Q: The target is a DUF695 domain-containing protein from Phyllobacterium: MSMEYWVHLNEISDDIIPDMISELNKFEMTCEIYPGFSFSKHSGFLPFKFRLSNPKLDILKNKDLVSGFELYVEDFEPEDADWFSPEDLARLSEFKKTVSIRFAASDSFQLRFADLTSAVIAKLTGGPRSFDEDVDYDTSTIADKSWEDLKHWENSIADDDWRYYEFQGWH

The starting nanobody is: QLQLVESGGGLVQAGGSMRLSCAASGTIDGLFVGWHRQAPGKQRELVAKILAGLAIRDDSVKGRFTISRDNTKNTVYLQMNSLKVEDTAVYYCAAWKFSDEDARYWGQGTQVTVSS

The predicted pose of the binder on its target:
Amino acid sequence: MSMEYWVHLNEISDDIIPDMISELNKFEMTCEIYPGFSFSKHSGFLPFKFRLSNPKLDILKNKDLVSGFELYVEDFEPEDADWFSPEDLARLSEFKKTVSIRFAASDSFQLRFADLTSAVIAKLTGGPRSFDEDVDYDTSTIADKSWEDLKHWENSIADDDWRYYEFQGWH
Amino acid sequence: QLQLVESGGGLVQAGGSMRLSCAASGTIDGLFVGWHRQAPGKQRELVAKILAGLAIRDDSVKGRFTISRDNTKNTVYLQMNSLKVEDTAVYYCAAWKFSDEDARYWGQGTQVTVSS
Repeated sequence: MSMEYWVHLNEISDDIIPDMISELNKFEMTCEIYPGFSFSKHSGFLPFKFRLSNPKLDILKNKDLVSGFELYVEDFEPEDADWFSPEDLARLSEFKKTVSIRFAASDSFQLRFADLTSAVIAKLTGGPRSFDEDVDYDTSTIADKSWEDLKHWENSIADDDWRYYEFQGWH
Repeated sequence: QLQLVESGGGLVQAGGSMRLSCAASGTIDGLFVGWHRQAPGKQRELVAKILAGLAIRDDSVKGRFTISRDNTKNTVYLQMNSLKVEDTAVYYCAAWKFSDEDARYWGQGTQVTVSS
């Protein structure tokens, strides 16, 4: 099962990547993005190496983990996005591109990375974030709201329902 | 075992609104919770689901239905606006784990009838 965030914007620069990582590191982890990543060249799965600061499960303590999402930078075609309200579509049509972030249930951390990374990109660019027909224009607050929901959800996952992968190198 | 109880169904005129509730007997944190419906002679179909702050709706109800949850009450709501005769169905609450493809827990259903 895959789900998708969009950040609506006109351009995106690799110059934001250090600030993006700095922002992500505020959320009870230290992470590193795939070293070859560039917004202009990337298409497909984007891995992050990370370590949790205070994991719920002892088995996750002091481990280098890997998770991520699929990332695409695409032209926005309003004619193909008729699920937005007319008001939202008019506002979103001012933006020529989307950063599309798709995630799946293949591991328990994809939601954390997809939600927080899209929220941080929205914060750093000012681009509205959408998920399905819902649009959030208050870009400075999305990440904090997302983190509150994510903490609640991750704390509620039963111990035997966690899926995770240990980092074994960039390949 | 987790029990789900739907309420709020009934008769409503086309163009009207209705709110369904799904009360869970235990925590629904960590679960997708959603609504399926089954019209007479039709297969059961997913209408909407929610996990954390993520709401996903079938195309047939986008812009008309809103799904939400109250974590303090272990309850999920389906707000149905601009109802159409084709929305007439039994609505079932269901829940499943993030990694499940299909629902694990089902309610008994509540009838929604939309009259023209």

A: Every structure and effect on binding described here comes from computation, not experiment.

Q: Numbering sequentially along each chain, the first round is Gly30Met in the binder's CDR1, where the glycine backbone hydrogen-bonds to target Ser156. Does it reduce predicted affinity?

A: Yes, sharply. No reliable binding pose emerges, perhaps because a long side chain cannot fit against this target helix.

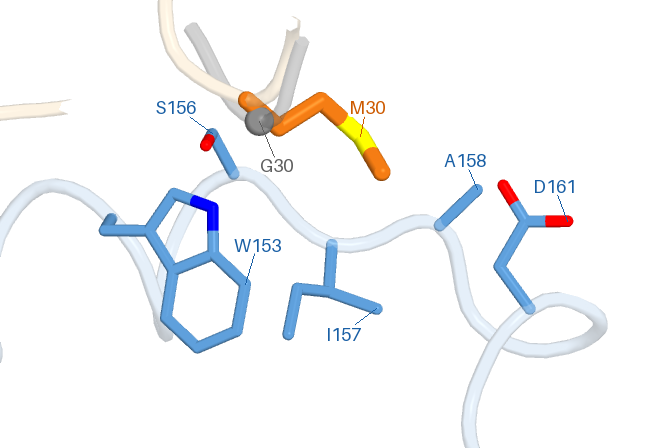
Gly30Met near target Trp153, Ser156 and Ile157, with the old side chain gray, the new one orange and target residues blue. Here and below, any dashes link polar atoms that lie close in one sampled model; the text goes by what most predictions agree on, which may be fewer bonds.

Q: Binder Arg57, in CDR2, forms salt bridges with target Asp132, Glu133 and Asp134. Is Arg57Asp an upgrade or a downgrade?

A: A large predicted downgrade, with no convincing pose. The acidic loop probably repels another negative charge.

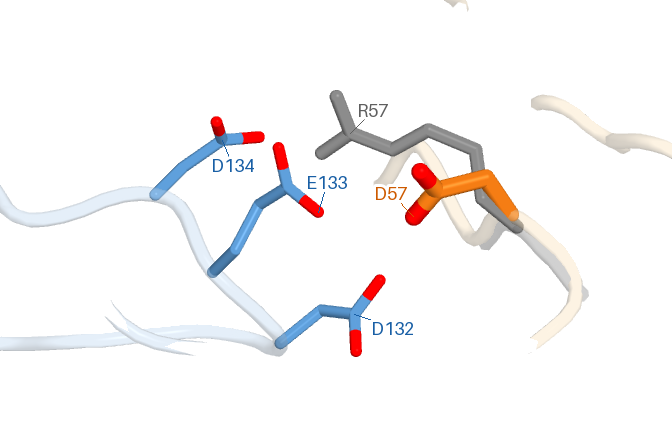
Arg57Asp, laid onto the earlier design's pose, beside target Asp132, Glu133 and Asp134.

Q: Binder Ile56 rests against target Met3 and Phe131. What verdict would you give Ile56Met?

A: Favourable; predicted binding goes up. Methionine keeps both contacts and adds target Met1, probably through its longer, flexible reach. The mutation joins the parent sequence, on which later rounds build.

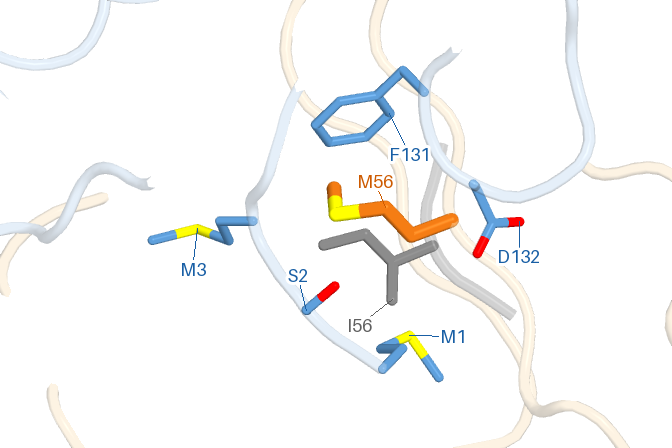
Ile56Met with target Met1, Met3 and Phe131.

Q: Binder Gly53, in CDR2, grazes target Asp149. Is Gly53Ala an upgrade over the parent sequence?

A: No, it's a predicted downgrade. Alanine grazes the same residue, so the contacts don't explain the loss.

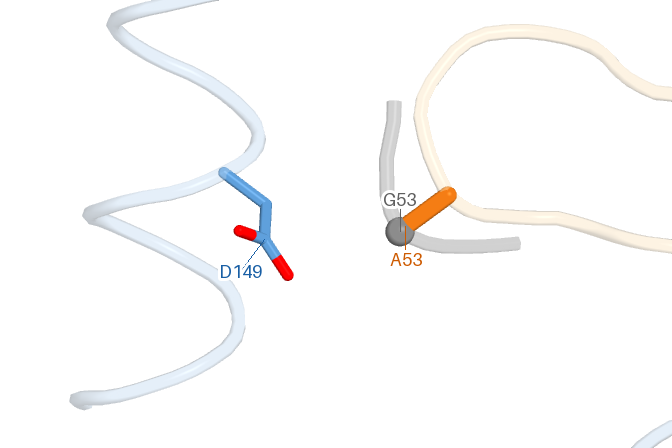
Gly53Ala beside target Asp149.

Q: Binder Phe98, in CDR3, nestles among target Met3, Phe103, Ala104, Ala105 and Trp153. What is the impact of Phe98Met?

A: Modelled binding strength decreases. Methionine retains only Ala105 and Trp153. Binder Lys97 also loses its salt bridge to target Asp161, which hydrogen-bonds to binder Ser99 instead. A flat ring seems to fill this hydrophobic pocket better.

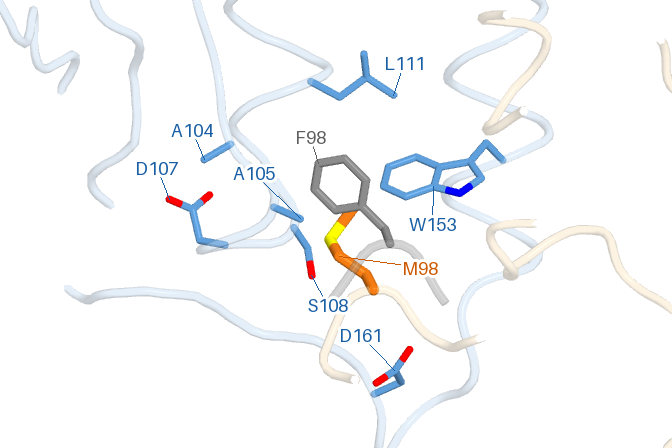
Phe98Met with target Ala104, Ala105, Trp153 and Asp161.

Q: Binder Leu54, in CDR2, lies against target Tyr5 and Phe131. Does Leu54Tyr reduce affinity?

A: Yes, predicted affinity falls steeply, and the binder can't be placed with confidence. Tyrosine may be too bulky or polar for this site.

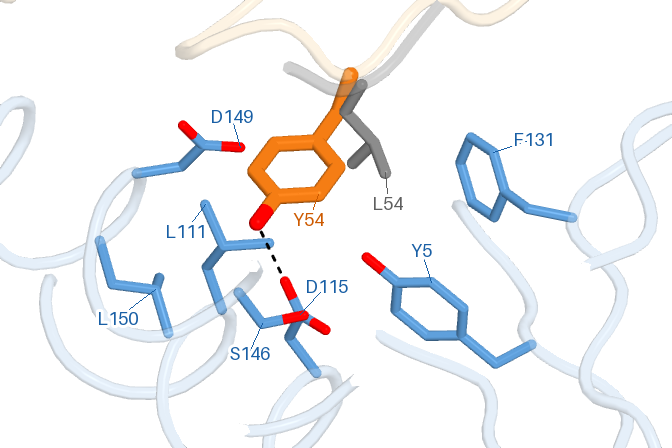
Leu54Tyr with target Tyr5, Leu111 and Phe131.

Q: Arg57Tyr replaces the binder arginine that pairs with target Asp132, Glu133 and Asp134. Upgrade or downgrade?

A: A large computed downgrade, with no dependable pose. A neutral ring cannot form salt bridges, which suggests the positive charge matters.

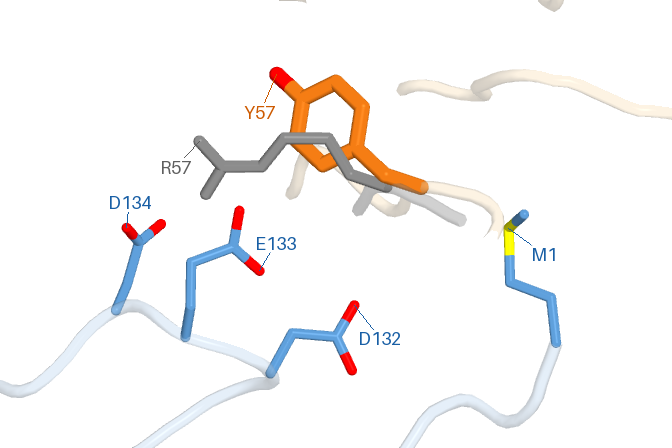
Arg57Tyr beside target Asp132, Glu133 and Asp134.

Q: Binder Ser99, in CDR3, touches target Arg163. What is your verdict on Ser99Leu?

A: Favourable; expected binding rises, and the parent sequence takes it. Leucine contacts target Asp107 as well as Arg163. Its larger surface may outweigh the packing lost between binder Asp29 and target His152, and between binder Phe98 and target Met3 and Ala104.

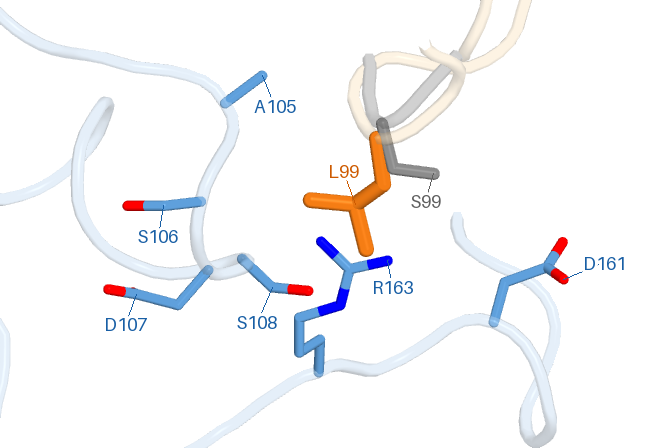
Ser99Leu with target Asp107 and Arg163.

Q: Binder Ala52, in CDR2, makes no lasting target contact. Is Ala52Ile an upgrade?

A: Yes, it's a predicted upgrade, and it is carried forward. Isoleucine reaches target Asp149 and Trp153, although binder Leu51 loses its packing on that tryptophan. The larger hydrophobic group probably fills spare room beside the helix.

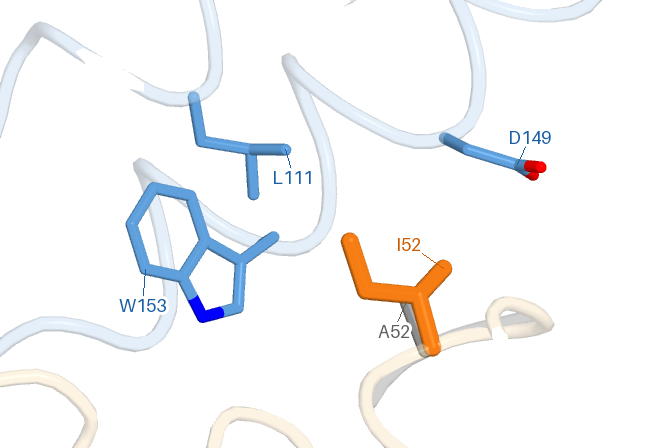
Ala52Ile with target Leu111, Asp149 and Trp153.

Q: The backbone of binder Gly30 now hydrogen-bonds to target Trp153. How does Gly30Asn affect binding strength?

A: Predicted strength is about the same, so glycine stays. Asparagine keeps that bond, leans on target Ser156 and hydrogen-bonds to its backbone. These added contacts bring no evident benefit.

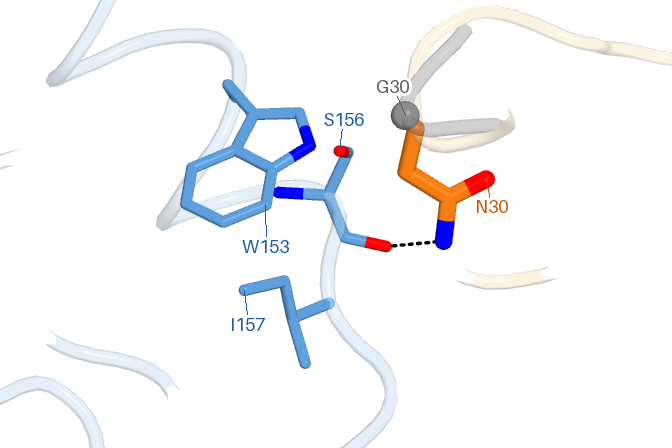
Gly30Asn with target Trp153, Ser156 and Ile157.

Q: Binder Arg57 currently forms salt bridges with target Asp132 and Glu133, while binder Phe98 contacts target Phe103, Ala105 and Trp153. Does Arg57Lys/Phe98Ile reduce affinity?

A: Yes, the predicted drop is large. Lysine keeps the Glu133 bridge but loses the one to Asp132, isoleucine holds only Trp153, and binder Met56 loses target Met3. Both sites appear to suffer, though their shares can't be separated.

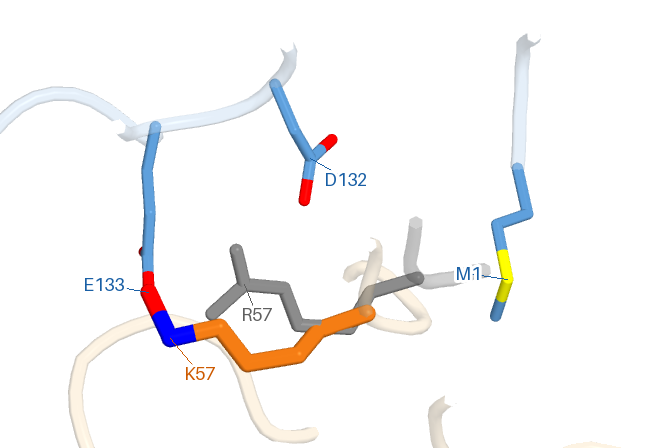
Arg57Lys with target Met1, Asp132 and Glu133.

Q: Binder Leu51, in CDR2, only brushes target Leu111 and Trp153. Is Leu51Gly an upgrade or a downgrade?

A: A large predicted downgrade. Glycine has no persistent contact, though binder Ile52 gains target Leu111 and binder Leu99 gains target Ala105. The contacts hardly explain this; leucine may support the loop's shape.

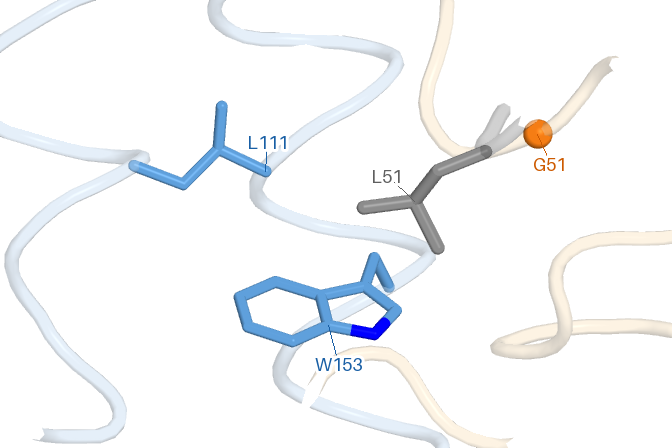
Leu51Gly with target Leu111 and Trp153.

Q: Binder Phe32, in CDR1, touches target Met3, and binder Phe98 meets target Phe103, Ala105 and Trp153. What verdict for Phe32Trp/Phe98Glu?

A: Unfavourable; modelled binding falls a long way. Tryptophan still touches Met3, glutamate keeps only Trp153, and binder Gly30 loses its backbone bond. A charge in the hydrophobic pocket is a plausible cause, but neither mutation is tested alone.

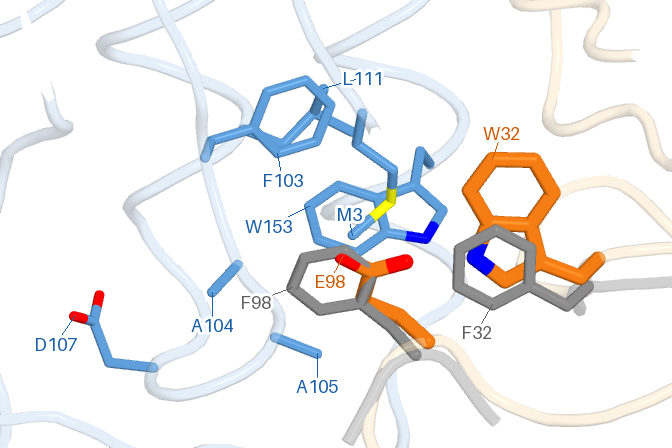
Phe32Trp/Phe98Glu with target Met3, Phe103, Ala105 and Trp153.

Q: Binder Ala55, in CDR2, skims target Phe131, Asp132 and Asp134. Is Ala55Tyr an upgrade over the parent sequence?

A: No, it's a severe predicted downgrade. Tyrosine presses on Asp134 and hydrogen-bonds to it, while binder Arg57 loses its backbone bond to Asp132. The ring may crowd the acidic loop, but the contacts leave the size of the loss unexplained.

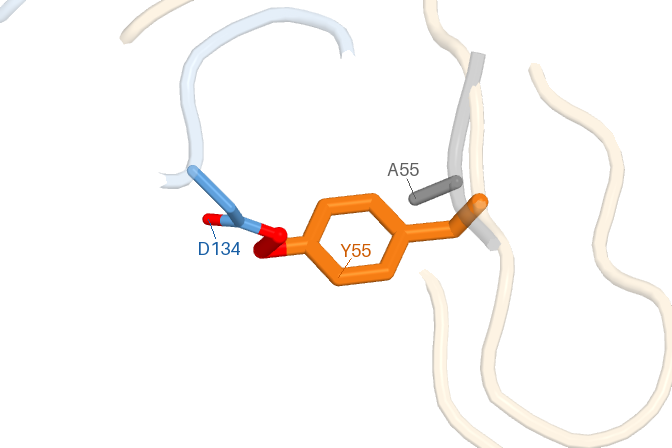
Ala55Tyr beside target Asp134.

Q: Binder Gly30 bonds through its backbone to target Trp153, and binder Gly53 now has no consistent contact. What is the impact of Gly30Ser/Gly53Asn?

A: Computed binding strength increases, and both enter the parent sequence. Serine keeps that bond, adds a backbone bond to target Ser156 and sits against Ser156 and Ile157. Asparagine just grazes target Asp149. Binder Asp29 and Leu51 regain packing on target His152 and Trp153 respectively, while binder Arg57 loses its backbone bond. A closer fit along the helix may be responsible, but the credit belongs to the pair.

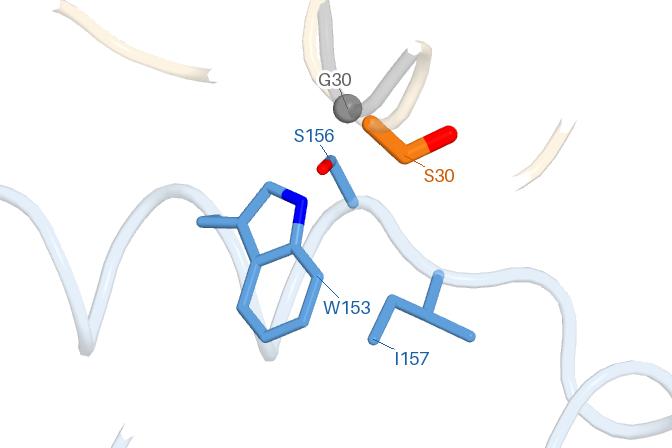
Gly30Ser with target Trp153, Ser156 and Ile157.

Q: Phe98Tyr adds a hydroxyl to the binder ring that contacts target Phe103, Ala105 and Trp153. Does it reduce affinity?

A: Yes, predicted affinity drops greatly. Tyrosine trades those contacts for target Arg163 and hydrogen bonds to target Ser108 and the Asp161 backbone. Binder Leu99 loses target Asp107 and Arg163. The hydroxyl seems to draw the ring from its pocket, and new polar contacts from binder Asn53 and Asp100 don't compensate.

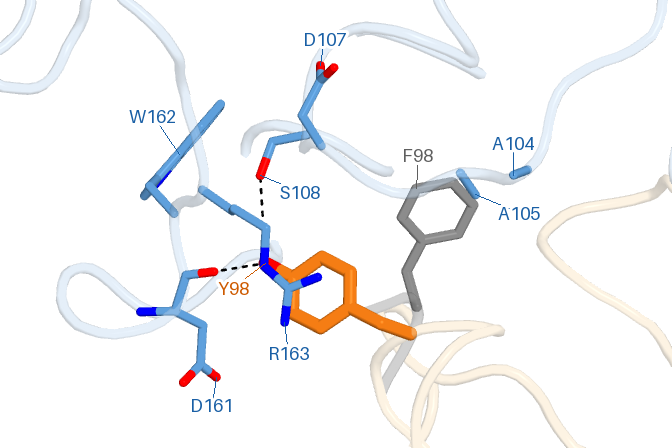
Phe98Tyr with target Ala105, Ser108, Asp161 and Arg163.

Q: Which design ranks highest overall?

A: The Gly30Ser/Ala52Ile/Gly53Asn/Ile56Met/Ser99Leu variant, which has a confidently modelled interface and is predicted to bind far better than the start: QLQLVESGGGLVQAGGSMRLSCAASGTIDSLFVGWHRQAPGKQRELVAKILINLAMRDDSVKGRFTISRDNTKNTVYLQMNSLKVEDTAVYYCAAWKFLDEDARYWGQGTQVTVSS

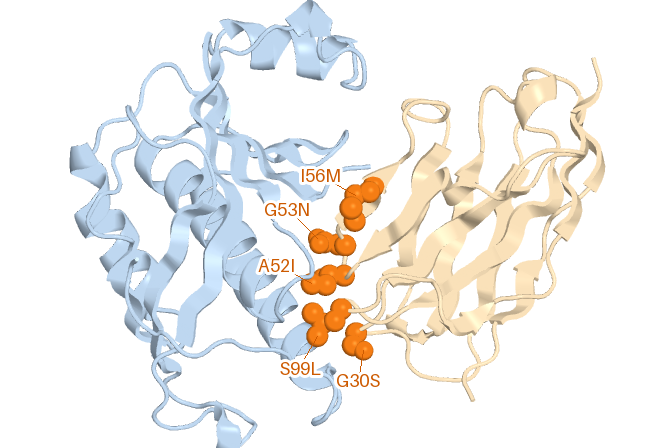
The final complex, with the target pale blue, the binder pale orange and side chains that differ from the start as orange spheres.

Q: What does this target want from a binder?

A: The predictions favour arginine at binder position 57, facing the target's acidic Asp132, Glu133 and Asp134, and phenylalanine at 98, against target Phe103, Ala105 and Trp153. Binder Lys62 and Lys97 add salt bridges, though neither is varied.

Around these, they favour hydrophobic binder side chains: leucine at 51 and isoleucine at 52 by target Trp153, leucine at 54 by Tyr5 and Phe131, methionine at 56 by the target's N-terminal methionines, and leucine at 99 by Asp107 and Arg163. Binder Ser30 and Asn53 are favoured as a pair.

On the binder, they disfavour aspartate or tyrosine at 57, any tested replacement at 98, tyrosine at 54 or 55, methionine at 30, glycine at 51 and alanine at 53. Extra hydrogen bonds alone don't ensure better predicted binding, especially when hydrophobic packing is given up for them.